Interviewer: What chemical problem does this site on a bacterial carboxymuconolactone decarboxylase-like domain-containing protein pose for an antibody Fv?

Designer: Charged and polar groups lie close to aromatic and methionine side chains, across both loops and helices. A binder has to cover the nonpolar surface while compensating polar groups for the water they lose. All structures and binding changes here are computed, not measured.

Interviewer: The target sequence is: MEQRMDLAGEIPAAYKAMMGLEAFVQSTGVEKSLLELIKIRASQINGCAFCIDMHTKDARKAGESEQRIYMLNAWREAPFYSDEERAVLALTESVTLVTQGHVPDDVYSEAERHFDTKRLGEIIMAIVTINAWNRIAITTRMMPQ

The starting Fv is: VH: QVQLQESGPGLVKPSETLSLTCTVSGFIIRYYVWHWVRQAPGKGLEWLGVIRSRGSTDYNTPFTSRLTISVDTSKNQFSLKLSSVTAADTAVYYCARFFLLYGDHWGQGTLVTVSS VL: EIVLTQSPDFQSVTPKEKVTITCRASQSVGIILHWYQQKPDQSPKLLIKHASKSASGIPSRFSGSGSGTDFTLTINSLEAEDAATYYCQQQYGTSYTFGQGTKLEIK

In silico complex, binder last:
Amino acid sequence: MEQRMDLAGEIPAAYKAMMGLEAFVQSTGVEKSLLELIKIRASQINGCAFCIDMHTKDARKAGESEQRIYMLNAWREAPFYSDEERAVLALTESVTLVTQGHVPDDVYSEAERHFDTKRLGEIIMAIVTINAWNRIAITTRMMPQ
Amino acid sequence: QVQLQESGPGLVKPSETLSLTCTVSGFIIRYYVWHWVRQAPGKGLEWLGVIRSRGSTDYNTPFTSRLTISVDTSKNQFSLKLSSVTAADTAVYYCARFFLLYGDHWGQGTLVTVSS
Amino acid sequence: EIVLTQSPDFQSVTPKEKVTITCRASQSVGIILHWYQQKPDQSPKLLIKHASKSASGIPSRFSGSGSGTDFTLTINSLEAEDAATYYCQQQYGTSYTFGQGTKLEIK
Repeated sequence: MEQRMDLAGEIPAAYKAMMGLEAFVQSTGVEKSLLELIKIRASQINGCAFCIDMHTKDARKAGESEQRIYMLNAWREAPFYSDEERAVLALTESVTLVTQGHVPDDVYSEAERHFDTKRLGEIIMAIVTINAWNRIAITTRMMPQ
Repeated sequence: QVQLQESGPGLVKPSETLSLTCTVSGFIIRYYVWHWVRQAPGKGLEWLGVIRSRGSTDYNTPFTSRLTISVDTSKNQFSLKLSSVTAADTAVYYCARFFLLYGDHWGQGTLVTVSS
Repeated sequence: EIVLTQSPDFQSVTPKEKVTITCRASQSVGIILHWYQQKPDQSPKLLIKHASKSASGIPSRFSGSGSGTDFTLTINSLEAEDAATYYCQQQYGTSYTFGQGTKLEIK
């Protein structure tokens, strides 16, 4: 399998625009552990090896348990996630798989029980941003480091 | 297993052309962008230029008239030529890969001395 | 062109102390600011990428912070092996620039 291009090196301005979205997400009050779960789960769904490698390593470096990472693709069947985390994981899956049923009202309503409007908007943007990164990495065939 | 290695003459006479080659192993050179950076003795790092996958280049402004960076994909190498050198061009020359805009792989560096 | 100005140029330091090095950009670079360590007769080594994210294999005592124009590299319990010159680096337009360097020596 061969990489197709280095997008950042070829068009730095586009990469810097993506880093602007990333900087916004990092500047929010959303807990860092929650951001990592969003990033890993979206990356699993989209099949982005580069992003899975990066974000699982980042999560472990920040203290996330390996078992929680291993079970994340089956989070509905595992008792390791809080009600807030489960709401965010459901939203992450619906937004990532948007063509497969959009975002159902019950998924959105459950997120509203845990997060005010501002925080929910920040979570939505975190999901959108990692999905954009996944598409870049997959399209250009970025490989795990 | 990734290695970048600079090679070329260590001594160049004033007014002549400095010529270096970077041999890359562990990456296919065509799929990344490649940089030259230099460091005069006792001084800081100075970016020289970049070559991209299809041969386009950008050079640091002071060097635009003297610097040529090129790539040879069949040998997995890229090269630097700096014309009309003076003693001010004496430096350690590094080749590097910058990935996501940061230098994540560097060669060992090669000292080039400009002297009569 | 963006100029990166580091402070201090030089600092004599005692082991186990906390050391801070600053990098000021002449214009905003967002978080596209990276830090390198260079020991004598060695190539630069990436420490911190994108302002605050550690490179692979970098000890946890190294951390970075900042955005826009003001950036800091922190060493939270200096070790003797940390004696080196430190550079910040950014990309803007078509060019890449380095700060002038900060040399740390052990007292």

How do they meet?

Designer: H: and L: mark the binder's heavy and light chains, each numbered sequentially, and target residues have no prefix. CDR-H1 lies along E2, Q3 and R4, CDR-H2 meets G9 and E10, and CDR-H3 covers A8, P12, Y15, F50 and M142. The light chain reaches P12, Y15, K16, M19 and D58. Each mutant is compared with the template, the best design so far.

Interviewer: What does H:L100I/L:I32D do?

Designer: It ranks lower, so the starting design remains the template. H:L100 rests against Y15 and M142, and L:I32 against Y15, K16 and M19. The mutant cannot be placed reliably, leaving its contacts unknown. Burying an aspartate or moving the side-chain branch toward the backbone could be costly, but the two effects cannot be separated.

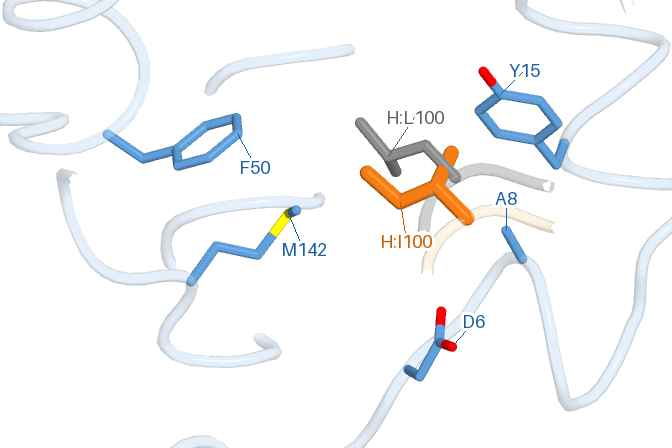
H:L100I is shown near Y15, F50 and M142, with the old side chain gray, the new one orange and target residues blue. The close-ups each come from a single predicted structure, whose polar contacts are dashed; the text goes by what most predictions agree on, which may be fewer bonds.

Interviewer: And H:L100F/H:L101Y?

Designer: This pair comes out behind in the prediction and is dropped. Both leucines touch Y15, with H:L101 also against A8 and P12. No trustworthy arrangement emerges for the mutant, so crowding by the rings is only a possibility.

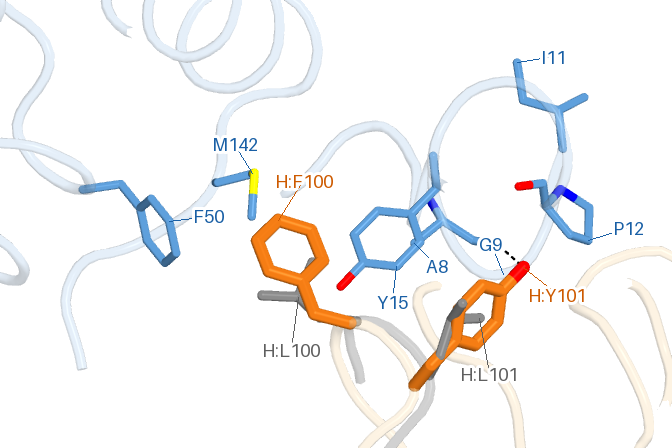
H:L100F/H:L101Y is shown with A8, P12, Y15 and M142.

Interviewer: How does H:V33L/H:L101F fare?

Designer: It ranks far lower, and the template stays. H:V33 sits against G9, next to the surface under H:L101. Both substitutions add bulk where the target helix comes close, which may prevent seating, although the mutant's structure is too uncertain to confirm that.

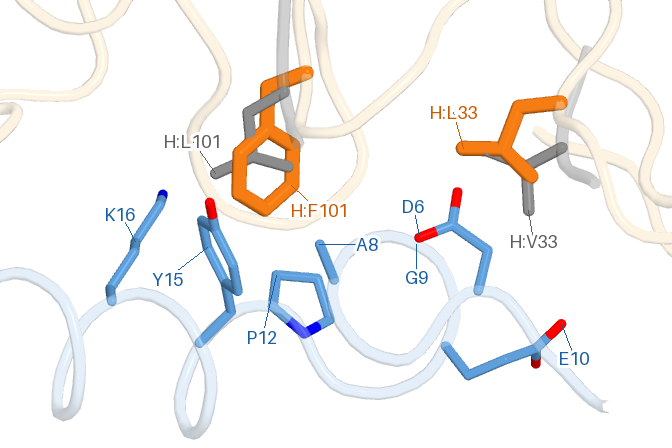
H:V33L/H:L101F appears beside A8, G9, P12 and Y15.

Interviewer: What about L:I32F?

Designer: The ranking is essentially unchanged, so isoleucine stays. Phenylalanine covers the same Y15, K16 and M19. H:L101 gains contact with K16, while L:I31 and L:H50 lose M19, suggesting that packing is redistributed without net benefit.

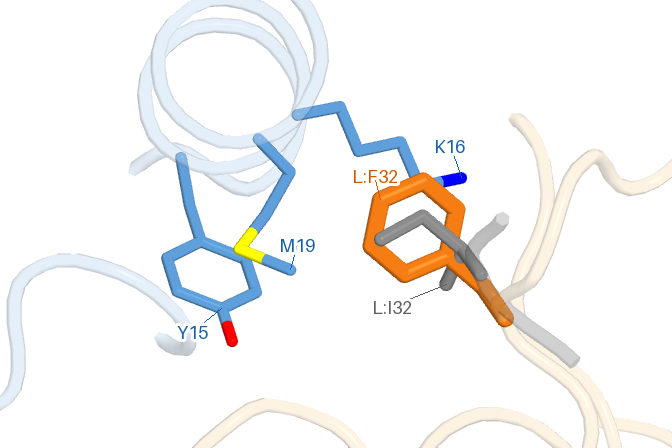
L:I32F is drawn with Y15, K16 and M19.

Interviewer: What happens with L:H50W?

Designer: The modelled interaction gets weaker, and histidine is retained. L:H50 hydrogen-bonds to Y15 and lies against Y15 and M19. The larger indole may be unable to reproduce that geometry, but there is no dependable structure to check.

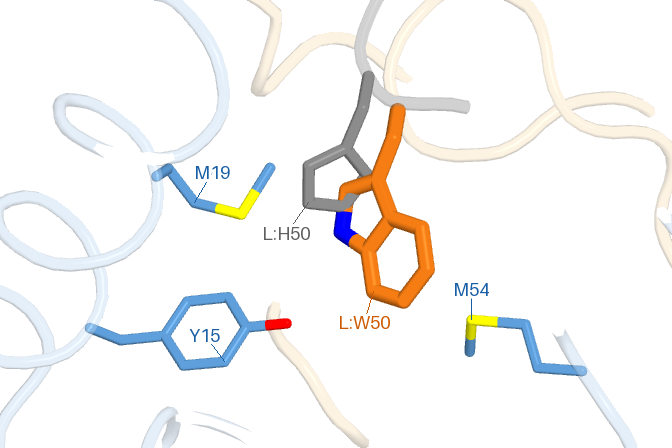
L:H50W is shown with Y15, M19 and M54.

Interviewer: And H:Y31R?

Designer: It ranks higher and becomes the template. Tyrosine hydrogen-bonds to E2 and touches E2, Q3 and R4, whereas arginine keeps only the R4 contact. Elsewhere, H:R52 gains a hydrogen bond to the E10 backbone and L:H50 loses M19. These contacts do not readily explain the gain, though a positive charge may suit the acidic residues along this stretch.

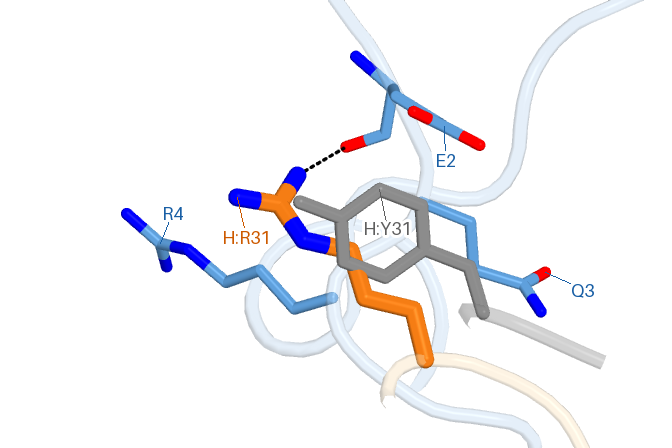
H:Y31R appears alongside E2, Q3 and R4.

Interviewer: What follows from L:Y92E?

Designer: The modelled interaction gets stronger, so glutamate is carried forward. Tyrosine only grazes K16, while glutamate forms a salt bridge with it. That charge pairing plausibly outweighs the loss of packing between L:H50 and Y15.

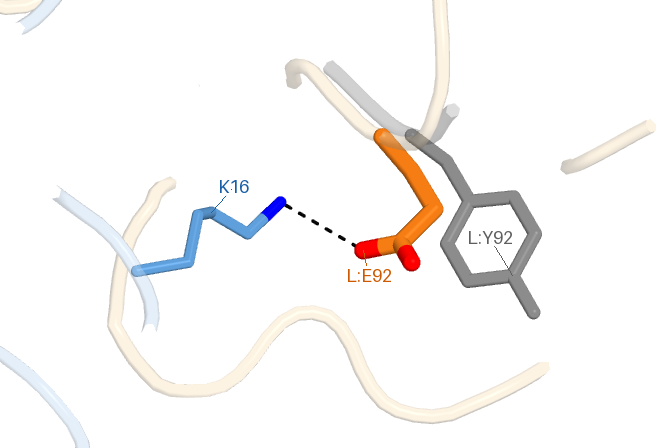
L:Y92E is shown next to K16.

Interviewer: How does H:R31L compare?

Designer: It comes out behind in the prediction, and arginine stays. In the current template, H:R31 touches Q3 and R4 and hydrogen-bonds to Q3 through both backbone and side chain. Leucine keeps the backbone bond and touches E2 and Q3, but loses R4 and the side-chain bond to the Q3 backbone. Although L:H50 regains its Y15 packing, arginine's charge or hydrogen bonding seems to matter more.

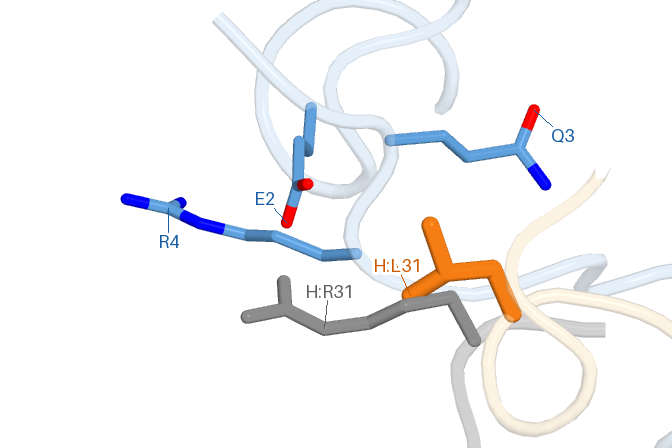
H:R31L is drawn with E2, Q3 and R4.

Interviewer: What about H:R52K/H:L100Y?

Designer: The pair ranks higher, and both enter the template. Lysine keeps arginine's packing and backbone hydrogen bond at E10 but loses the bond to G9. Tyrosine preserves leucine's backbone bond to D6 and its Y15 and M142 contacts, adding packing against D6 and A8. L:H50 also settles against Y15 again. This mutant alone cannot say which substitution helps.

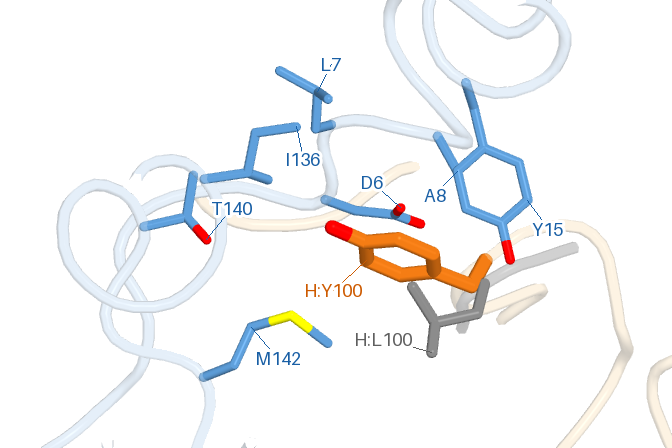
H:L100Y is shown among D6, A8, Y15 and M142.

Interviewer: And H:Y32N/H:F98Y?

Designer: This mutant comes out ahead in the prediction and is the new template. H:Y32 merely leans on Q3, whereas asparagine hydrogen-bonds to E2 and Q3. Either ring at H:98 scarcely reaches D6. Meanwhile, H:V33 gains packing against D6 and H:Y100 loses it. A small amide matching the polar loop is a plausible explanation, but its contribution is not isolated.

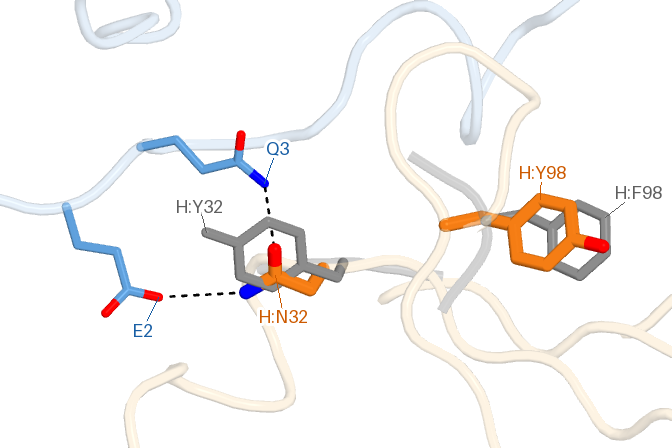
H:Y32N/H:F98Y appears with E2 and Q3.

Interviewer: What does H:G26L/H:Y98T do?

Designer: It ranks about level, and neither substitution is kept. Before and after, H:26 only brushes E2 and H:98 only brushes D6. Both positions seem peripheral to the interface.

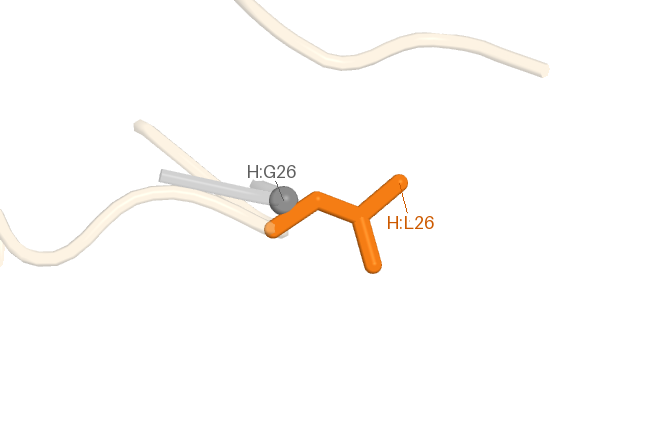
H:G26L is shown with no target residue near enough to draw.

Interviewer: What happens with H:Y100L?

Designer: The modelled interaction strengthens, so leucine returns to the template. It keeps the backbone bond to D6 and the Y15 and M142 contacts, while its A8 contact and the H:V33 contact with D6 disappear. Those losses do not explain the gain, but leucine may fit with less strain. The result suggests that H:R52K drove the earlier paired improvement, although the background has since changed.

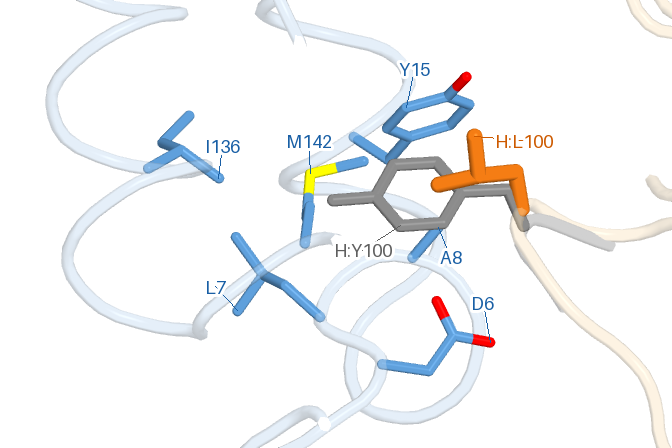
H:Y100L is drawn among D6, A8, Y15 and M142.

Interviewer: How does H:N32F/H:K52R fare?

Designer: It falls far behind in the prediction and is set aside. Phenylalanine touches Q3 but cannot make asparagine's hydrogen bonds, and H:I28 loses its backbone bond to E2. Arginine recovers the G9 backbone bond while keeping the E10 contacts. Loosening the hold on the loop probably hurts, though either substitution may contribute.

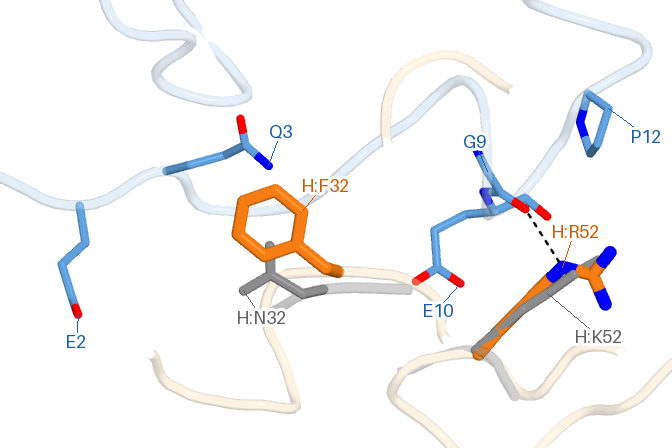
H:N32F/H:K52R is shown with E2, Q3, G9 and E10.

Interviewer: And H:V33N/H:L100R?

Designer: It ranks much lower, leaving the template unchanged. Asparagine trades valine's G9 and E10 contacts for packing and a hydrogen bond at D6. Arginine touches Y15 and F50 but loses M142 and the backbone bond to D6. H:R30 and H:R31 gain salt bridges to E2, and H:R31 touches Q3, while H:I28 and H:N32 lose their hold on E2. The new salt bridges apparently cannot offset the lost contacts or a charge placed among nonpolar groups.

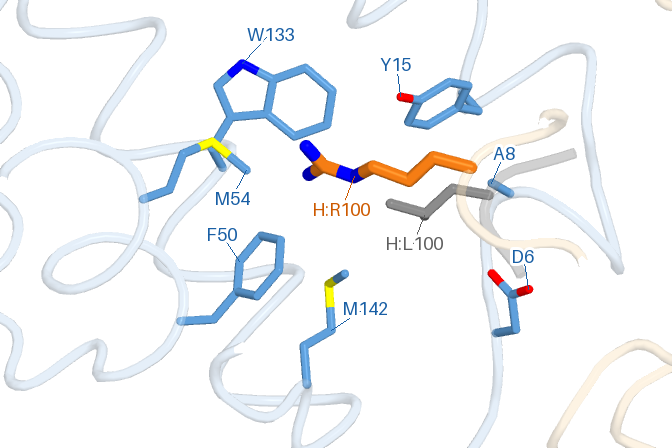
H:L100R appears with D6, Y15, F50 and M142.

Interviewer: Which design ranks highest overall?

Designer: The one carrying H:Y31R/H:Y32N/H:R52K/H:F98Y/L:Y92E, which ranks far above the start and has a confidently predicted interface. Its sequence is: VH: QVQLQESGPGLVKPSETLSLTCTVSGFIIRRNVWHWVRQAPGKGLEWLGVIKSRGSTDYNTPFTSRLTISVDTSKNQFSLKLSSVTAADTAVYYCARYFLLYGDHWGQGTLVTVSS VL: EIVLTQSPDFQSVTPKEKVTITCRASQSVGIILHWYQQKPDQSPKLLIKHASKSASGIPSRFSGSGSGTDFTLTINSLEAEDAATYYCQQQEGTSYTFGQGTKLEIK

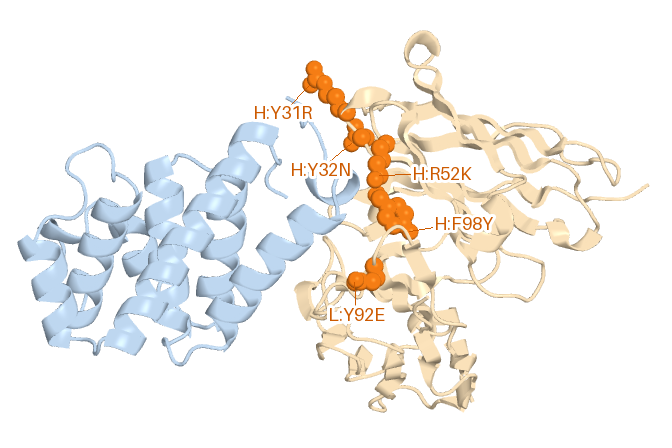
The final complex shows the target in pale blue and the binder in pale orange, with side chains that differ from the start as orange spheres.

Interviewer: What does this target want from a binder?

Designer: The predictions favor polar partners around an aliphatic center. Along E2, Q3 and R4, they favor arginine at H:31 and a small hydrogen-bonding amide at H:32, supported by the H:I28 backbone. At E10, lysine appears preferable at H:52, beside the hydrogen-bonding H:S53. K16 is best served by glutamate at L:92, alongside L:Q91, while L:K53 pairs with D58.

In the center, they favor leucines at H:100 and H:101 against P12, Y15 and M142, with H:F99 adjacent, a compact valine at H:33 and histidine at L:50 bonding to Y15. L:32 accepts isoleucine or phenylalanine, and H:26 and H:98 seem permissive. The predictions argue against tryptophan at L:50 and leucine at H:31. Mostly from paired substitutions, they also caution against extra bulk or charge in the heavy chain's central contacts, aspartate at L:32 and an aromatic ring at H:32.